# A minibinder at the strand edge of a plant F-box protein

The starting design is a 65-residue minibinder that lays its first strand and its helix against an F-box domain-containing protein from Mesangiospermae, possibly a single domain of that protein. All structures and effects on binding described here are computed, and none has been measured.

Target sequence: MGASLSSQTEGTNRTGMRPGLGDIPEGCLACVFMNLTPPEICNLARLNRAFRGAASSDSIWVKKLPTNYQDLLNLLPPERYQNMSKKDIFALLSRPVPFDDGYKEVWLDRVTGRVCMAISAKGMAITGIDDRRYWNRVSTEESRFDINIITFRC

Starting design: SNYLYAEMMYDPENETVYITLKGTLEKTPDSEKIFEAFGEAAIEEAFGFAPEAKKIKIEVEIELQ

This is the structural model for those sequences.
């Protein structure tokens, strides 16, 4: 799989100051894309070959990933990501990654790259959750976010 | 039936963790205590999720039934 489909050729404007985005040298495209959100980059990648090539650069996408992105990858088998570009890693991590026996999932916000998490009450450390003297355990239908209902008893 | 979960997001620029408490909660005499225990646990999870956070913002999106 190739992330870049084309290279710049001679005979085009080399200044990078032209209004036409398709005439911008590849190095200037990287600077532009570094200031854009992931959805904005992907939208521009559909416009032409030069944008598609620049939009796939690891140097851009490593900056969109959170500093701790490798900790998130460690939740997955290495074969799921070991040969992926940074763009593909971002896309991979934008889908929820379950952990902690499925009680938790983590992902990247597609616009900001911020780390998000969802946690069912079953995966939380609730004081006395295992102490049957103070809590009745109430089973619910099993799902990733099904919750044992903990009723307070006096 | 009750079904409770929390969603969290950390914004490092503002050093803020955002928590949204979600789900459904039956209206019973115990509902307030159940919600309090859930909210306390979610805040503790947020401290582990975003230990460098300086602010916590919480929203509640729970349906009562």
């Amino acid at each position: 799989m190739g992330a870049s489909l084309s290279s710049q050729t001679e005979g085009t404007n080399r200044t990078g100051m032209r209004p036409g985005l398709g005439d911008i040298p590849e190095g200037c495209l990287a600077c532009v894309f570094m200031n854009l959100t992931p959805p904005e980059i992907c939208n521009l990648a559909r416009l032409n070959r030069a944008f598609r090539g620049a939009a796939s650069s690891d140097s851009i996408w490593v900056k969109k990933l959170p500093t701790n992105y490798q900790d998130l990858l460690n939740l997955l088998p290495p074969e799921r990501y070991q040969n992926m570009s940074k763009k593909d890693i971002f896309a991979l991590l934008s889908r929820p990654v379950p952990f902690d026996d499925g009680y938790k999932e983590v992902w990247l916000d597609r616009v900001t790259g911020r780390v998000c998490m969802a946690i069912s009450a079953k995966g939380m450390a609730i004081t006395g959750i295992d102490d049957r003297r103070y809590w009745n355990r109430v089973s619910t239908e099993e799902s990733r976010f099904d919750i044992n209902i903990i009723t307070f008893r006096c | 039936s009750n079904y409770l979960y929390a969603e969290m997001m950390y914004d490092p620029e503002n050093e803020t963790v955002y928590i949204t408490l979600k789900g459904t909660l039956e209206k019973t005499p115990d509902s307030e205590k159940i919600f309090e225990a859930f909210g306390e646990a979610a805040i503790e999870e947020a401290f582990g999720f975003a230990p460098e956070a300086k602010k916590i913002k919480i929203e509640v999106e729970i349906e009562l039934q």

Binder residues L4, A6, M8 and Y10 form backbone hydrogen bonds with target A121, I119, M117 and V115 respectively, an antiparallel pairing beside which binder D11 makes a salt bridge with target R114. From the helix, F38, A41, A42 and F49 cover a hydrophobic surface running from target V115 to I126. Binder E45 pairs with target K104, while binder K33 and A37 rest on target F152.

Each step is compared with the reference, the best design up to that point. Substitutions always refer to the binder.

## The first strand and the facing helix

The first step, Y5F/A41Q, leaves the modelled interface about as good as before. Position 5, on the first strand, only grazes the target with or without its hydroxyl. On the helix, A41 lies against target M124 and I126, whereas the longer, polar glutamine merely brushes I126. The binder shifts, and its A42 and E45 also lose touch with target M124. The starting design remains the reference.

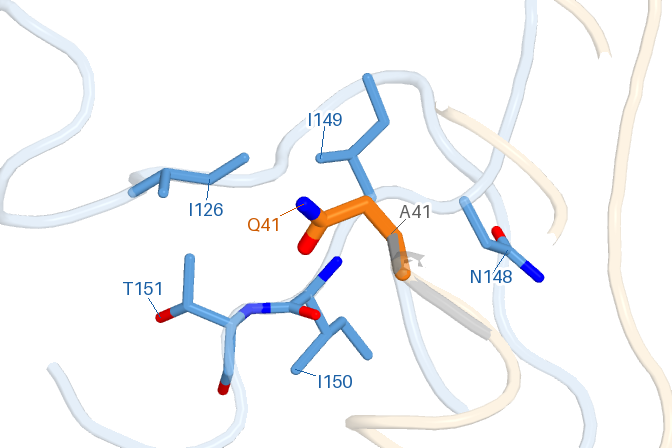
A41Q near target I126 and N148 to T151, with the old binder laid onto the new pose, the old side chain gray, the new one orange and target residues blue. In every panel, a dashed line is a polar contact in that particular model; a bond that most other predictions lack is treated as absent in the text.

With A6F, the modelled interface deteriorates sharply, and the substitution is dropped. A6 sits within the paired strand, hydrogen-bonded to the backbone of target I119, but the variant has no reliable placement on the target. Phenylalanine keeps the same backbone groups, so the likely difficulty is fitting its ring where a methyl group sufficed.

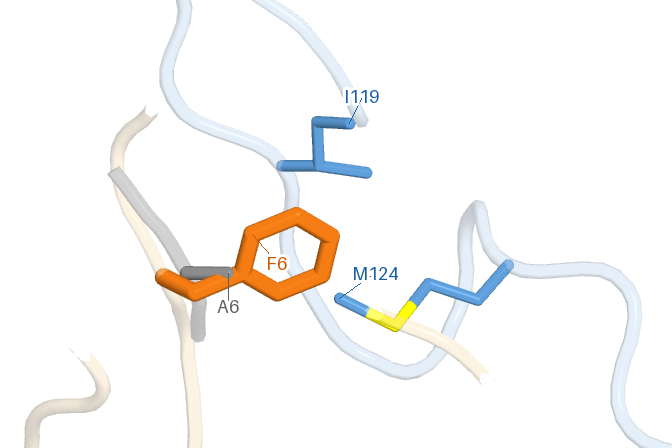
A6F beside target I119 and M124, with the variant laid onto the earlier design's pose.

N2V improves the modelled interface and becomes the reference. In the loop preceding the first strand, asparagine makes only glancing contact with target T140 and I147. Valine settles against target I149, I150 and T151, plausibly because its branched hydrocarbon suits this largely nonpolar stretch. The pose adjusts, and binder A42 leaves target M124.

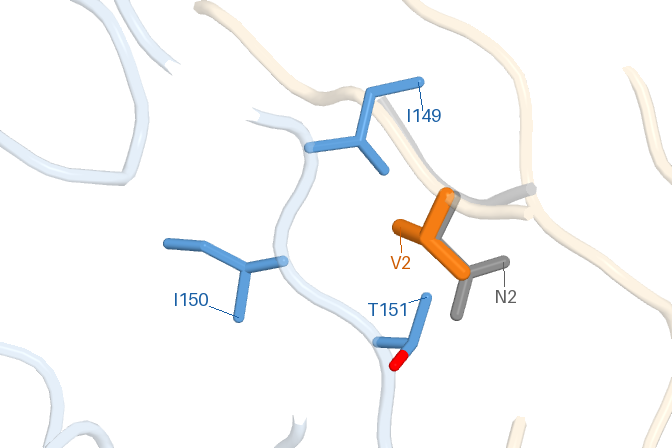
N2V with target I149, I150 and T151, the old binder laid onto the new pose.

Under L4H/E45Y the modelled interface deteriorates severely, so the pair is discarded. In the reference, L4 bonds to the backbone of target A121, and helix residue E45 pairs with target K104 while lying against I119 and M124. No dependable pose emerges for the variant. Histidine makes the strand more polar and tyrosine removes the charge that complements the lysine; either could be responsible.

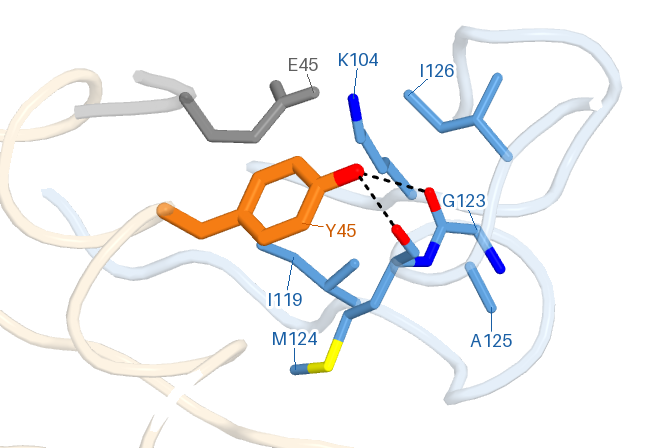
E45Y among target K104, I119 and G123 to I126.

## The fourth strand and neighbouring positions

The next step combines V2N with K55E, and the modelled interface improves, making this variant the reference. The restored asparagine has no persistent target contact, giving up valine's hold on target I149 to T151. On the fourth strand, however, glutamate 55 lies against target T151, where lysine had no stable partner. The binder moves, and its E45 separates from target M124.

Because position 2 has reverted, this design differs from the start by K55E alone, which isolates that substitution as beneficial. A negative charge may be more welcome than a positive one near target R153, although no salt bridge appears there.

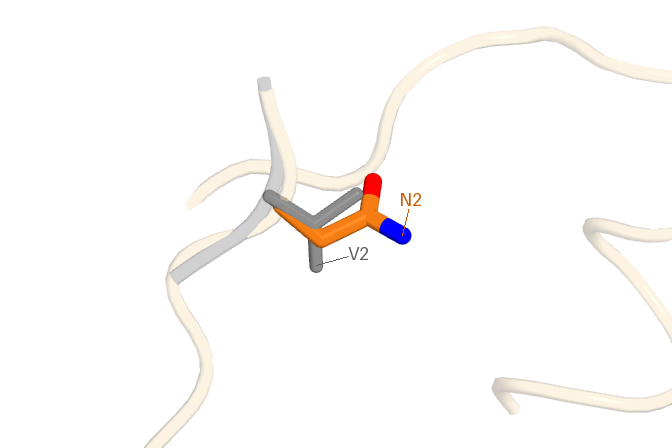
V2N, with the old binder laid onto the new pose and no target residue close enough to be drawn.

V17I makes no appreciable difference to the modelled interface and is not kept. Neither side chain at this second-strand position holds a contact with the target, so the added methylene has no evident partner there.

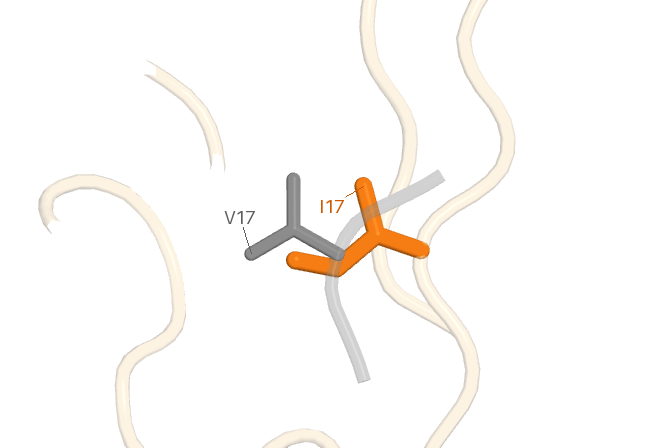
V17I, with no target residue near enough to be shown.

After the charge reversal E40K, the modelled interface is much the same, and the reference stands. The helix glutamate rests against target W135, whereas lysine finds no lasting contact in a shifted pose. The contact with the tryptophan therefore seems dispensable.

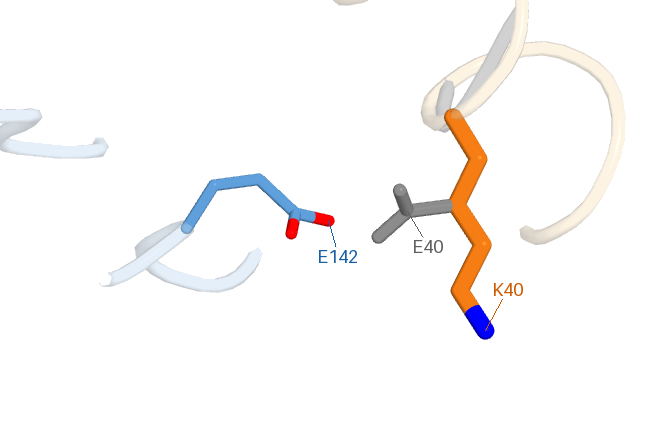
E40K near target E142, with the old binder laid onto the new pose.

L64E likewise leaves the modelled interface level and is set aside. Leucine, near the end of the fourth strand, has no steady target contact. Glutamate just reaches target R144 and F145, and binder V60 comes to rest on that same phenylalanine. The opposite charges form no salt bridge, which may be why the approach brings no benefit.

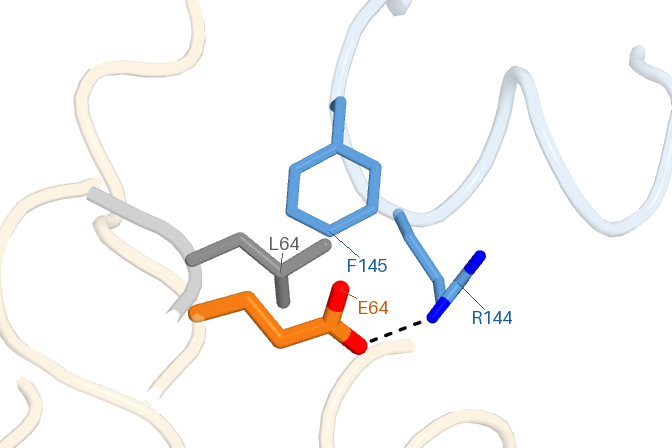
L64E beside target R144 and F145.

## Along the helix

The modelled interface holds steady with S31A, which is not carried forward. Neither serine nor alanine at this helix position engages the target consistently, so removing the hydroxyl costs no interaction across the interface.

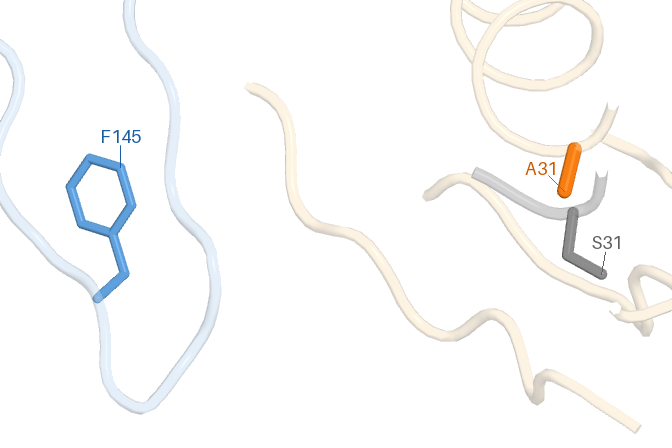
S31A in the vicinity of target F145.

A charge reversal further along, E36K, also leaves the modelled interface essentially unchanged, and the reference keeps its glutamate. Although the target has acidic residues nearby, E141 and E142, lysine makes no more of a lasting contact than glutamate does. Proximity to an opposite charge does not guarantee an ion pair.

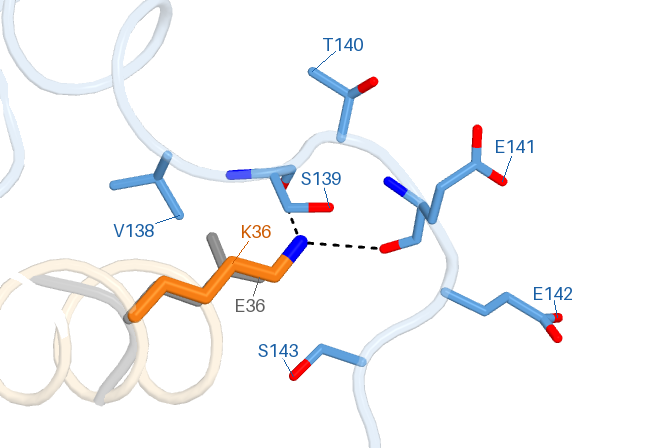
E36K alongside target V138 to S143.

With F47Y, the modelled interface neither improves nor deteriorates, and phenylalanine stays. This helix residue exchanges one partner for another: phenylalanine lies against target C154, and tyrosine against target Y134. The two ring contacts appear to be of similar value.

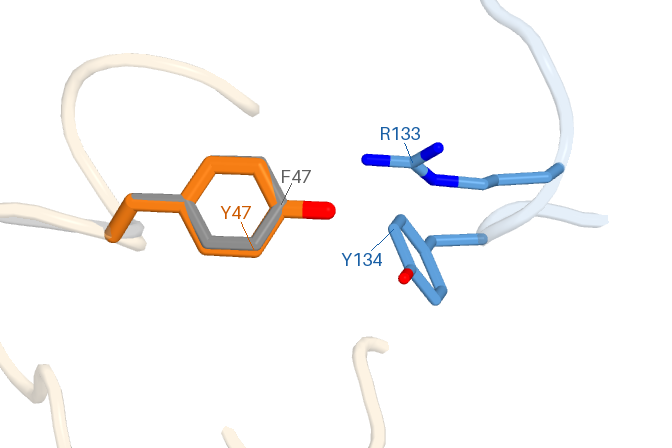
F47Y near target R133 and Y134, with the old binder laid onto the new pose.

## The paired strand and the helix together

E7L/S31A yields a modelled interface comparable to that of the reference and is not adopted. Leucine 7 leans on target A118 just as glutamate does, suggesting that this first-strand contact needs only the hydrocarbon portion of a side chain. Alanine 31 again stays clear of the target.

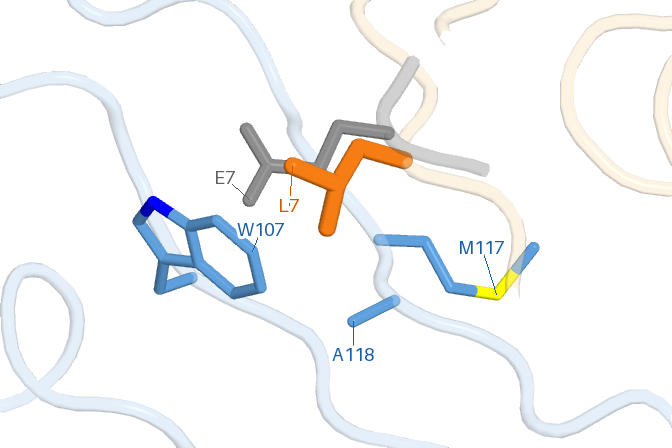
E7L with target W107, M117 and A118.

When D11W and A37G are made together, the modelled interface deteriorates markedly, and both are rejected. Tryptophan still lies against target R114 but cannot reproduce the aspartate's salt bridge. On the helix, alanine skims target I126 and I129, and glycine only I126. The shifted binder forms new salt bridges, from its E13 to target R114 and from its E36 to target R137, without making up the loss. The missing charge at 11 and glycine's tendency to loosen a helix are both plausible causes, and this step cannot separate them.

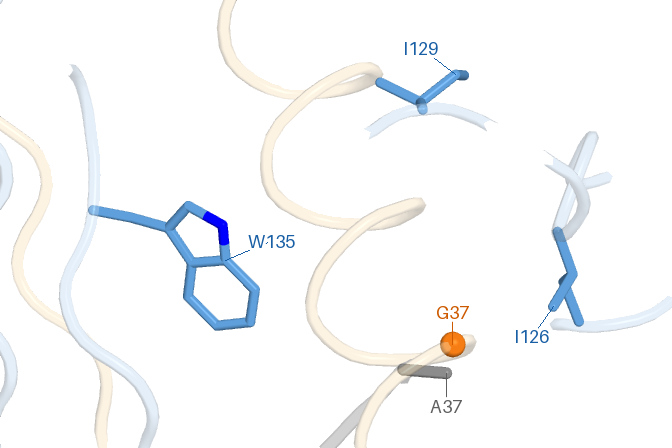
A37G near target I126, I129 and W135.

For Y10K/A41I, the modelled interface deteriorates steeply, so the reference is retained. Lysine preserves the backbone hydrogen bond from position 10 to target V115 and also lies against that valine. Isoleucine 41 keeps alanine's contact with target M124 but loses I126 as the pose moves. These modest changes do not explain so large a decline. The missing aromatic ring might unsettle the binder, or a branched side chain might crowd the helix face, though glutamine's earlier tolerance at 41 argues against size alone.

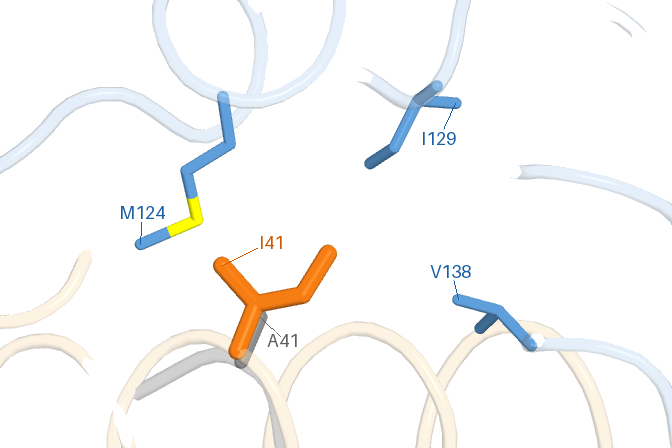
A41I with target M124, I129 and V138, the old binder laid onto the new pose.

## The margin of the helix

The helix pair E32D/F35M has little effect on the modelled interface and is not taken up. In a shifted pose, the shorter aspartate touches and hydrogen-bonds to target T140, where glutamate had no regular partner. Position 35 stays out of steady contact as either residue. An exposed hydrogen bond competes with water, which may account for the lack of gain.

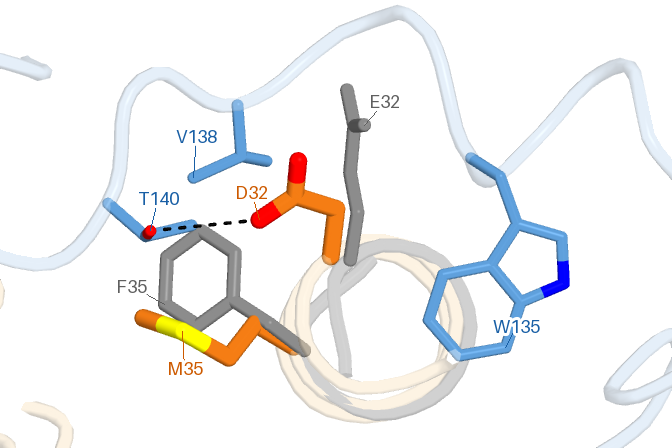
E32D and F35M near target W135, V138 and T140, with the old binder laid onto the new pose.

L25A/A37R keeps the modelled interface on a par with the reference, which it does not replace. Position 25, on the third strand, has no sustained target contact before or after. Arginine 37 turns alanine's light touch on target I126 and I129 into firmer contact with I129, presumably through its aliphatic stem. There is evidently room here for a long side chain.

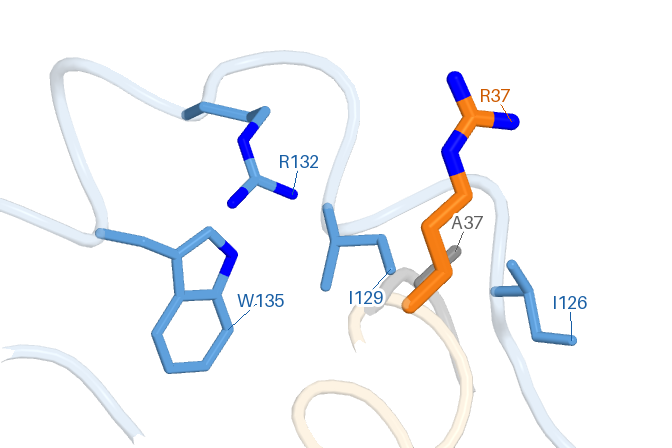
A37R among target I126, I129, R132 and W135.

## What the target asks of a binder

The best design overall is the starting sequence with K55E, and its modelled interface is confidently placed and greatly improved over the start.

Final design: SNYLYAEMMYDPENETVYITLKGTLEKTPDSEKIFEAFGEAAIEEAFGFAPEAKEIKIEVEIELQ

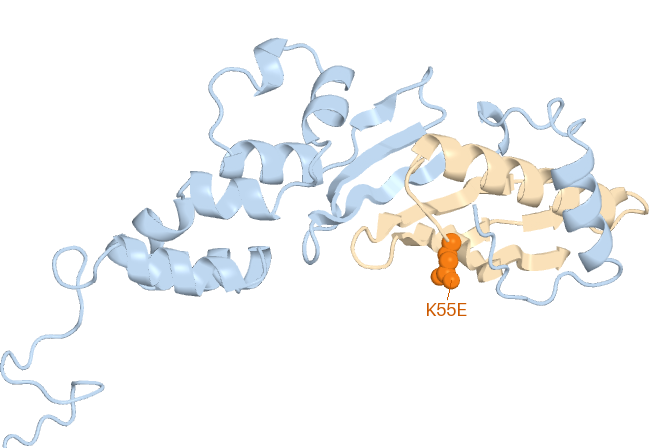
The whole final complex, with the target pale blue, the binder pale orange and the side chain that differs from the start as orange spheres.

The predictions favor a binder that holds the target with two strands and a helix. The first strand pairs with target V115 to A121 through binder positions 4, 6, 8 and 10, best served here by leucine, a small alanine, methionine and tyrosine. The fourth strand adds a backbone hydrogen bond from binder I56 to target F152, flanked by binder E55 on target T151 and binder K57 on target I149. Glutamate is preferred to lysine at 55. Valine at 2 helps the starting design but is untested alongside E55.

On the helix, the favored design sets nonpolar F38, A41 and F49 over target V115 to M117, A121, M124 and I126. It also keeps acidic side chains at binder positions 11 and 45, opposite target R114 and K104.

The clearest change to avoid is a bulky ring at position 6. L4H/E45Y, D11W/A37G and Y10K/A41I are also strongly disfavored in the predictions, although only as pairs. The substitutions tried at peripheral positions, including 17, 31, 36, 40, 47 and 64, are tolerated but bring no predicted gain in binding.